# Mutating a minibinder against a Bacillota YdeI/OmpD-associated protein

The target was a Bacillota protein annotated as "Bacteriocin-protection, YdeI or OmpD-Associated", or possibly one domain of it.

Target sequence: MLDAEDKRGLPLGFGMALAQNTEALNHFGSLTKEQQQRVIDRTKTIRSKSEMKQYIAQLAQNPSAFY

Starting binder sequence: SLSEKEKEKKQIAGLKLVIKEFIKNNFLEKEGWKDKDYDKMAEEIATAFVKNRKKSPKESFKKYMKYLFKQLPNSKISLEEAEKEIDDFFSDDQ

All structures and binding outcomes here were predicted by a computer model, not measured.

## Candidate 1: L28Y

L28Y placed a tyrosine in a binder loop where leucine had made no lasting contact with the target. Relative to the parent sequence, at this point the starting design, the mutation seemed to leave predicted complex formation unaffected. Tyrosine found no steady partner either, which probably explained the tie, and it was not kept.

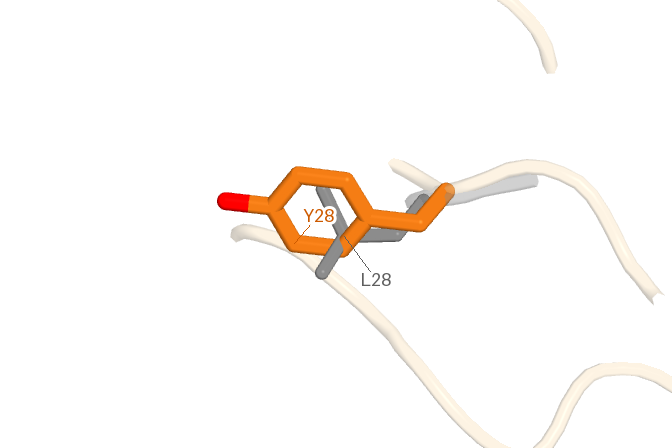
Binder mutation L28Y, with the old side chain gray and the new one orange; target residues, blue in close-ups, are too distant to appear. Each close-up shows one of several predicted models, with close polar atoms joined by dashes; a bond that most other predictions lack is treated as absent in the text.

## Candidate 2: L15F+L17I+E21D

In the binder's first helix, L15 had touched target A19, L17 had lain against target Q36 and I40, and E21 had met target I40 and formed a salt bridge with K44, close to the like-charged D41. Against the parent sequence, the L15F+L17I+E21D variant won on predicted affinity and became the new parent.

Binder F15 reached target G15 and L25, while I17 only grazed the surface. Binder D21 kept glutamate's partners and added a hydrogen bond to target Q37. Elsewhere, binder F49 and R53 met target A19, and R53 hydrogen-bonded to target T22. A broad ring over glycine and a better-placed carboxylate may both have helped, but their effects could not be separated here.

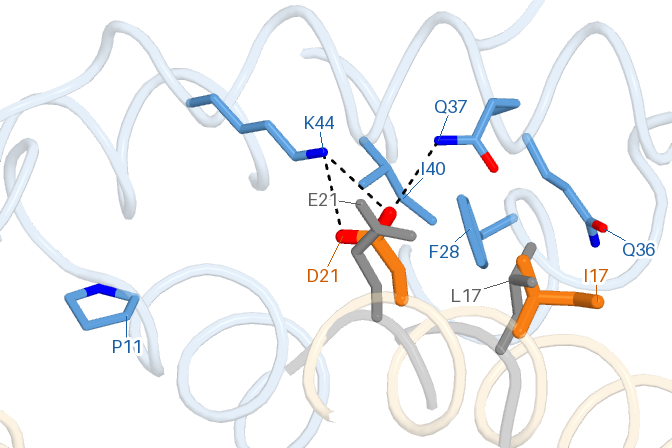
E21D and L17I with target P11, F28, Q36, Q37, I40 and K44.

## Candidate 3: D21S+F89W+S91V

Binder D21 had bonded to target Q37 and K44. F89, in the binder's fourth helix, had covered target M16, A17, K49 and K53, and loop residue S91 had brushed target K49. With D21S+F89W+S91V, the binder was predicted to bind about as well as before, so the parent stayed.

Tryptophan added target G13 and M52 and hydrogen-bonded to Q20. Serine kept only target I40, and valine had no stable contact. Gains at binder position 89 may have offset losses at 21.

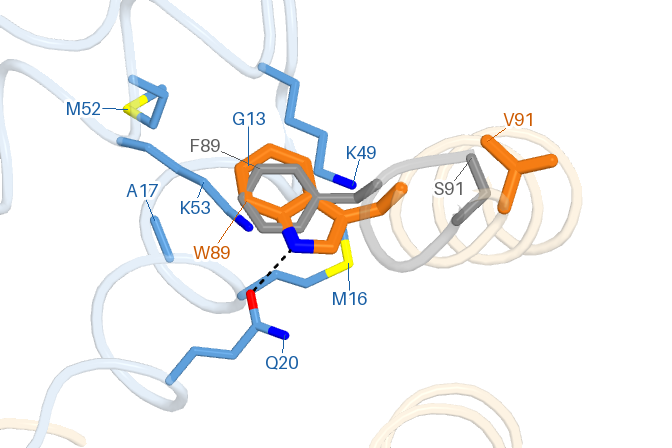
F89W and S91V with target G13, M16, A17, Q20, K49, M52 and K53.

## Candidate 4: Q11F+F61W+E85F

Binder Q11, in helix 1, had touched target L25 and hydrogen-bonded to N26, while F61, in helix 3, had covered target G15, M16 and A19. Binder E85, in helix 4, had nestled among target L10, P11, L12 and M16, hydrogen-bonding to the backbone of L12 and G13. The binder bearing Q11F+F61W+E85F was expected to stick far worse than the parent sequence and was dropped.

All three rings found nonpolar contacts, but the hydrogen bonds from binder positions 11 and 85 vanished, as did that from D21 to target Q37. Hydrophobic bulk apparently could not replace those polar links.

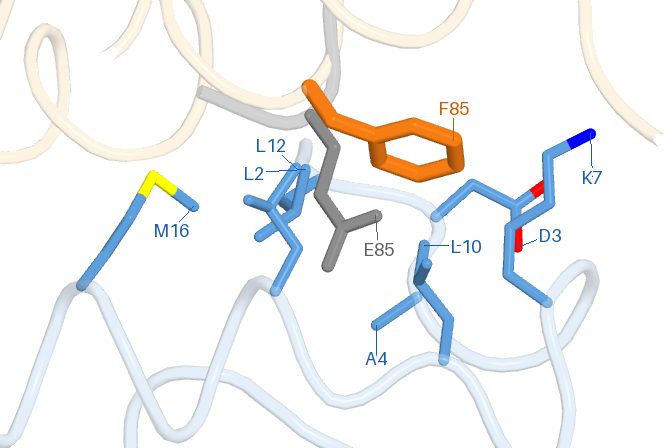
E85F with nearby target residues, including L2, L10, L12 and M16.

## Candidate 5: N52G

N52G removed a side chain in the binder's second helix that had no regular target partner. No effect on affinity was expected, and the parent was retained. Glycine also stayed clear of the target, suggesting that this position contributed little to the interface.

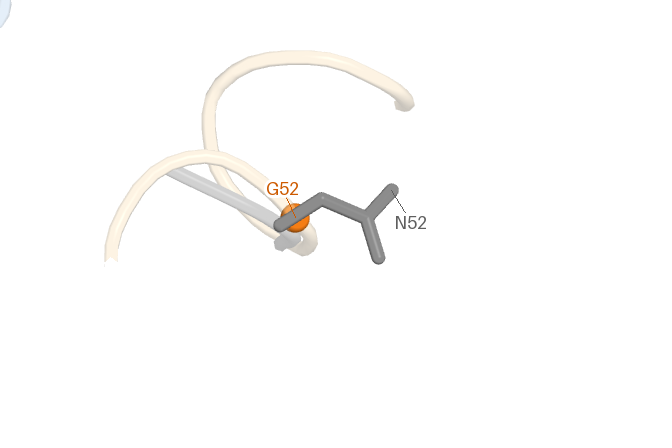
N52G, with no target residue near enough to show.

## Candidate 6: F89L

F89L replaced the binder ring that had spanned target M16, A17, K49 and K53. Relative to the parent sequence, it was predicted to disfavor complex formation and was discarded.

Leucine kept target M16 and K49 but traded A17 and K53 for L12 and G13. Binder E85 also lost contacts, including its hydrogen bond to target G13. The smaller, branched side chain probably fitted this patch less well than a flat ring and unsettled its neighbor.

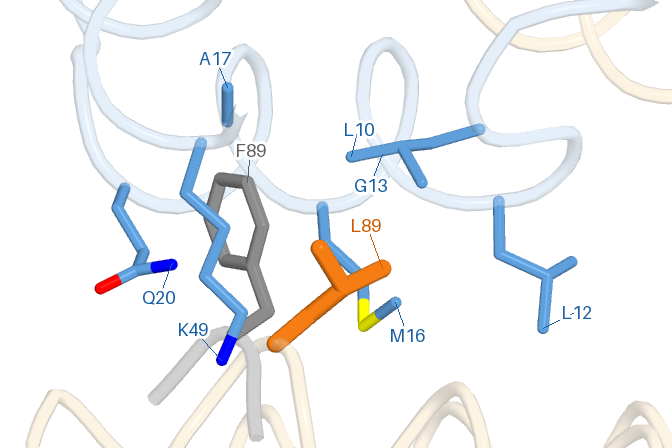
F89L with target L10, L12, G13, M16, A17, Q20 and K49.

## Candidate 7: E81K+D88E+F89Y

In the binder's fourth helix, E81 had lacked a steady partner, D88 had made a backbone hydrogen bond with target K49, and F89 had occupied the patch around target M16. The E81K+D88E+F89Y variant tied with the parent sequence on computed affinity and was not adopted.

The new lysine remained free, and binder E88 only skimmed target K49. Tyrosine held target M16, A17 and K49, with a backbone hydrogen bond to the last, so retaining a ring likely preserved the main packing.

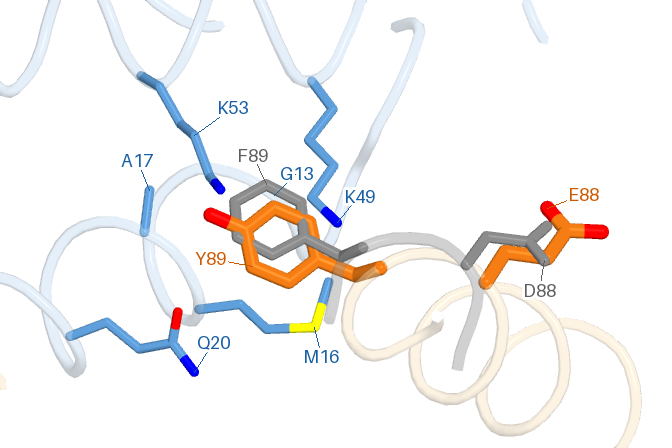
F89Y and D88E with target G13, M16, A17, Q20, K49 and K53.

## Candidate 8: I17G+F22W+E85D

In helix 1, binder I17 had grazed target Q36 and I40, and F22 had rested on target P11 and L12. Binder E85 had gripped the target backbone at L12 and G13. With I17G+F22W+E85D, the binder ended up binding worse in the model, and the parent stood.

Glycine barely reached target I40, while tryptophan kept the old contacts and bonded to the backbone of target R8. Aspartate gave up all of glutamate's partners for a salt bridge to that arginine. Being one carbon shorter, it may have been unable to reach the backbone site, although the other mutations could have contributed.

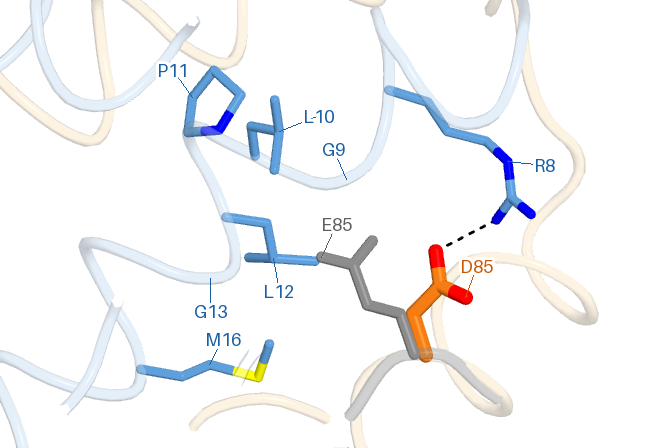
E85D with target R8 through G13 and M16.

## Candidate 9: F22Y+F61I+E85G

Binder F22 and E85 had both adjoined target P11 and L12, while F61 had lain across target G15, M16 and A19. The predicted effect of F22Y+F61I+E85G on affinity was detrimental, and the set was rejected.

Tyrosine added target L10, but isoleucine retained only target M16, and glycine made no lasting contact. Losing glutamate's backbone hydrogen bonds was a plausible cause, possibly compounded by glycine's tendency to loosen helices.

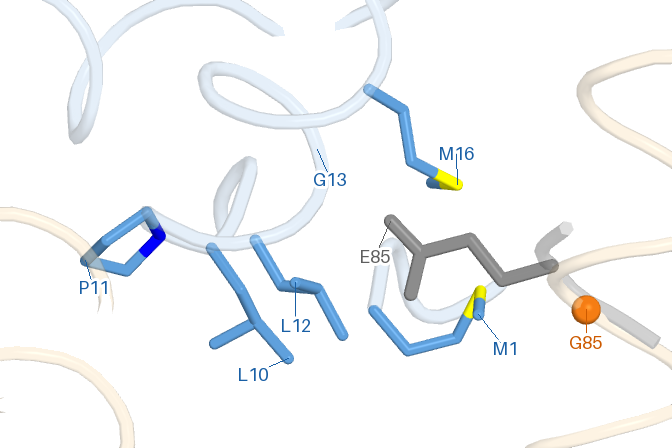
E85G with target M1, L10, P11, L12, G13 and M16.

## Candidate 10: V50I

V50I enlarged a residue in the binder's second helix that had only just reached target L25. The binder bearing it was predicted to stick better than the parent sequence, and V50I was carried forward.

Isoleucine settled against target L25, and binder R53 shifted its packing from target A19 to that same leucine. The extra carbon probably closed a small hydrophobic gap.

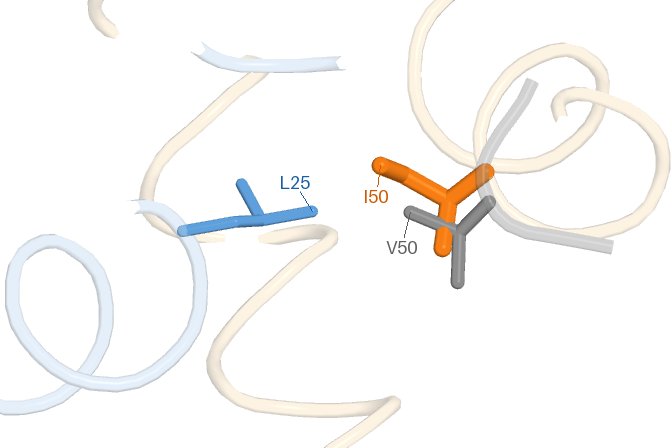
V50I beside target L25.

## Candidate 11: Q11T+M65L+E85Y

Binder Q11 had hydrogen-bonded to target N26, M65 in helix 3 had touched target L12, and E85 had bonded to the target backbone. Relative to the parent sequence, Q11T+M65L+E85Y seemed to strongly disfavor modelled complex formation and was abandoned.

Threonine kept target L25 but lost the hydrogen bond, leucine fell out of contact, and tyrosine lay against target R8 and G9. As in candidate 4, losing polar links at both binder positions 11 and 85 may have made the drop so large.

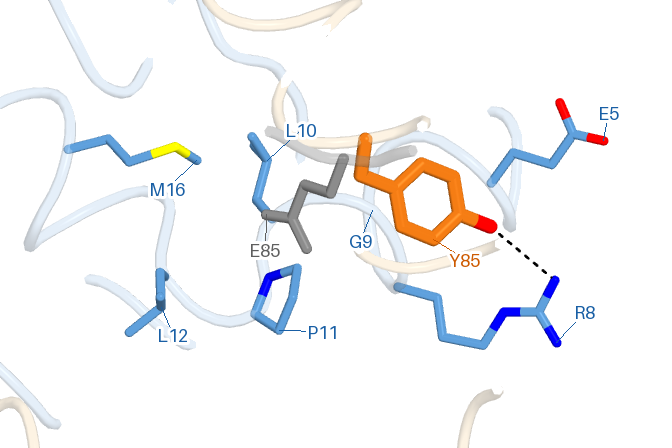
E85Y with target E5, R8 through L12, and M16.

## Candidate 12: N25S

N25S shortened a residue in the binder's first helix that had brushed target K44. The variant tied with the parent sequence on predicted affinity and was set aside. Serine gained a hydrogen bond to target K44, but such a bond may be worth little when water can satisfy both partners.

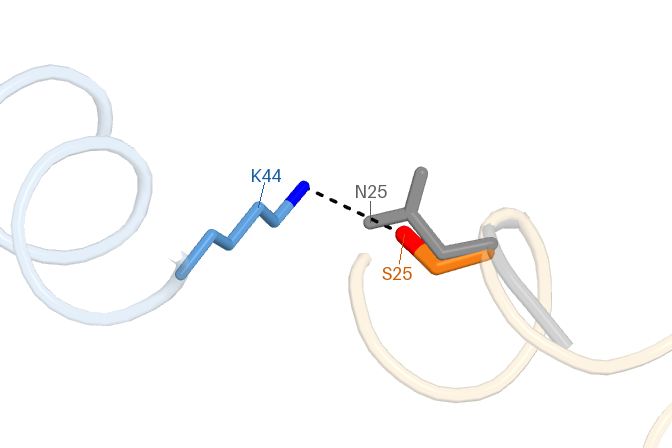
N25S beside target K44.

## Candidate 13: D21A

D21A removed the binder carboxylate that had linked target Q37 and K44 while sitting near I40 and D41. The binder ended up with far worse predicted binding, so aspartate stayed.

Alanine touched only target I40. Farther away, binder I50 lost target L25, and binder E85 lost its hydrogen bond to target L12. The polar links may have helped seat the whole binder. Serine had also lacked them in candidate 3 without a net penalty, but there the accompanying mutations may have compensated.

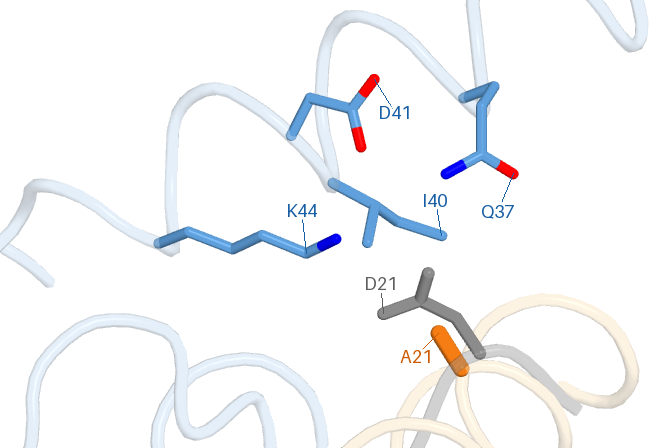
D21A with target Q37, I40, D41 and K44.

## Candidate 14: F49I

F49I trimmed a residue in the binder's second helix that had pressed against target A19. Its computed effect on affinity was beneficial, and it joined the parent sequence.

Isoleucine itself scarcely met the target, but binder F15, R53 and P57 gained contacts with target L18, A19 and Q20, respectively. Removing the bulky ring probably let these residues settle closer to the target helix.

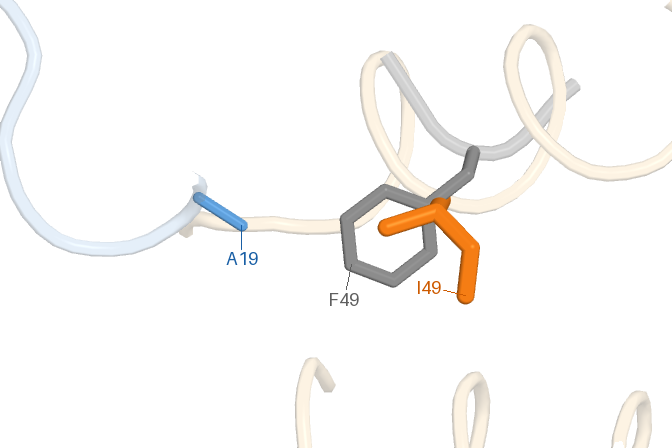
F49I beside target A19.

## Candidate 15: F15L

F15L restored the starting residue where the binder's phenylalanine had covered target G15, L18 and A19. This binder was expected to stick worse than the parent sequence, so phenylalanine remained.

Leucine reached only target G15, and binder R53 lost its packing against target A19 and L25. The ring apparently filled the space over the target glycine better, suggesting that L15F had supplied some of the gain in candidate 2.

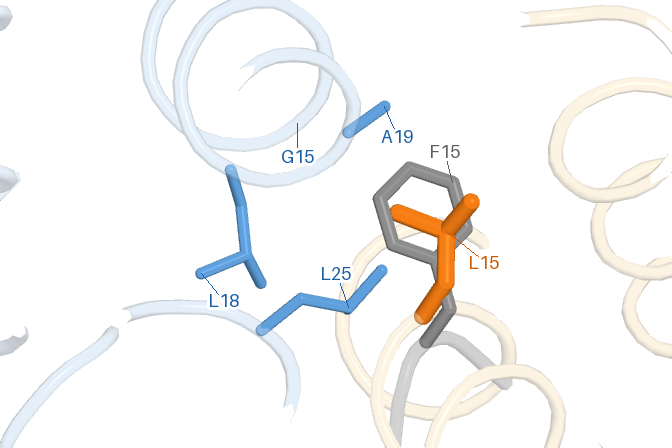
F15L with target G15, L18, A19 and L25.

## Candidate 16: N25S+I77M+D92K

Binder N25 had lightly touched target K44. In the binder's loops, I77 had leaned on target R8, and D92 had formed a salt bridge with target K49. N25S+I77M+D92K seemed to leave predicted complex formation unchanged, and the parent was kept.

Serine again bonded to target K44, methionine moved to target P11, and lysine had no steady partner. Either the lost salt bridge mattered little or the new contacts made up for it.

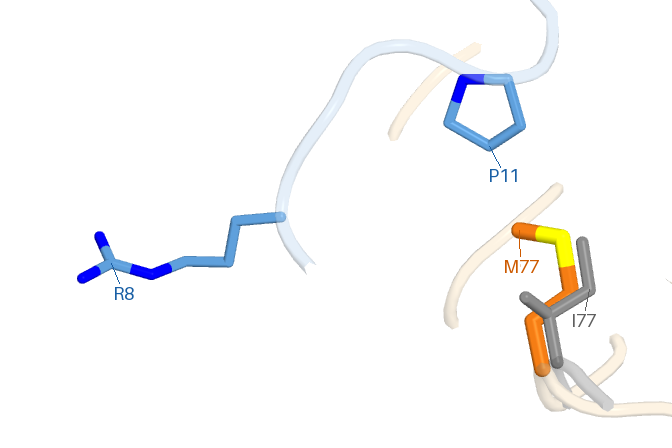
I77M with target R8 and P11.

## Candidate 17: F89Y

F89Y, now alone, added a hydroxyl to the binder ring lying on target M16, A17, K49 and K53. The variant tied with the parent sequence on modelled affinity and was not taken up. Tyrosine reproduced phenylalanine's contacts, although binder D88 lost its backbone hydrogen bond with target K49. The shared ring appeared to be what counted.

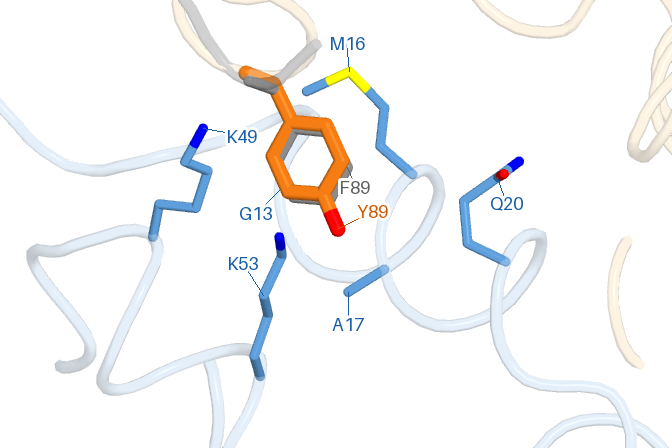
F89Y with target G13, M16, A17, Q20, K49 and K53.

## Candidate 18: I50L+F61L+I77L

Binder I50 had contacted target L25, F61 had covered target G15, M16 and A19, and I77 had met target R8. With I50L+F61L+I77L, predicted binding ended up about the same, and the parent was retained.

Binder L50 touched target A19 as well as L25, L61 kept only target M16, and L77 shifted to target P11. These sites seemed to accept other hydrophobic shapes, though gains and losses may have cancelled.

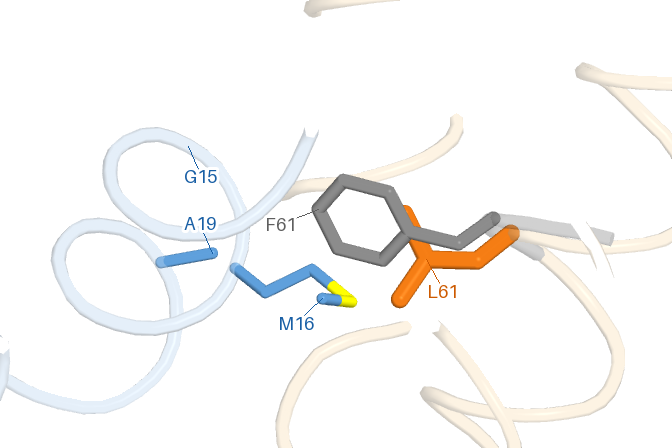
F61L with target G15, M16 and A19.

## The final design and what the target wanted

The best design carried L15F+L17I+E21D+F49I+V50I. It was predicted to bind far better than the starting design, with a confidently modelled interface.

Final binder sequence: SLSEKEKEKKQIAGFKIVIKDFIKNNFLEKEGWKDKDYDKMAEEIATAIIKNRKKSPKESFKKYMKYLFKQLPNSKISLEEAEKEIDDFFSDDQ

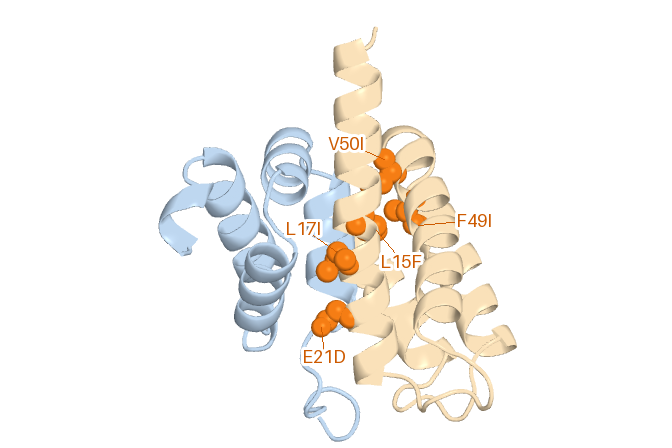
The final complex, with the target pale blue, the binder pale orange, and side chains that differ from the start as orange spheres.

The predictions favored hydrophobic cover for the target surface from L12 to L25. On the binder, this meant phenylalanine over leucine at position 15, facing target G15, L18 and A19, and an aromatic ring at 89, facing target M16 and A17. Size had to suit the site: isoleucine beat the smaller valine at binder position 50 and the larger phenylalanine at 49. Binder V18, F22, F61, M65 and I86 supplied further packing, though none was tested alone.

Around that core, the predictions favored well-placed polar groups: binder D21 for target Q37 and K44, probably binder E85 for the backbone of target L12 and G13, and possibly binder Q11 for target N26. Every candidate that replaced E85 or Q11 fared worse, but each carried other mutations too. The predictions argued against alanine at binder position 21, leucine at 15 or 89, and combinations that traded the glutamate at 85 for a shorter residue or an aromatic ring.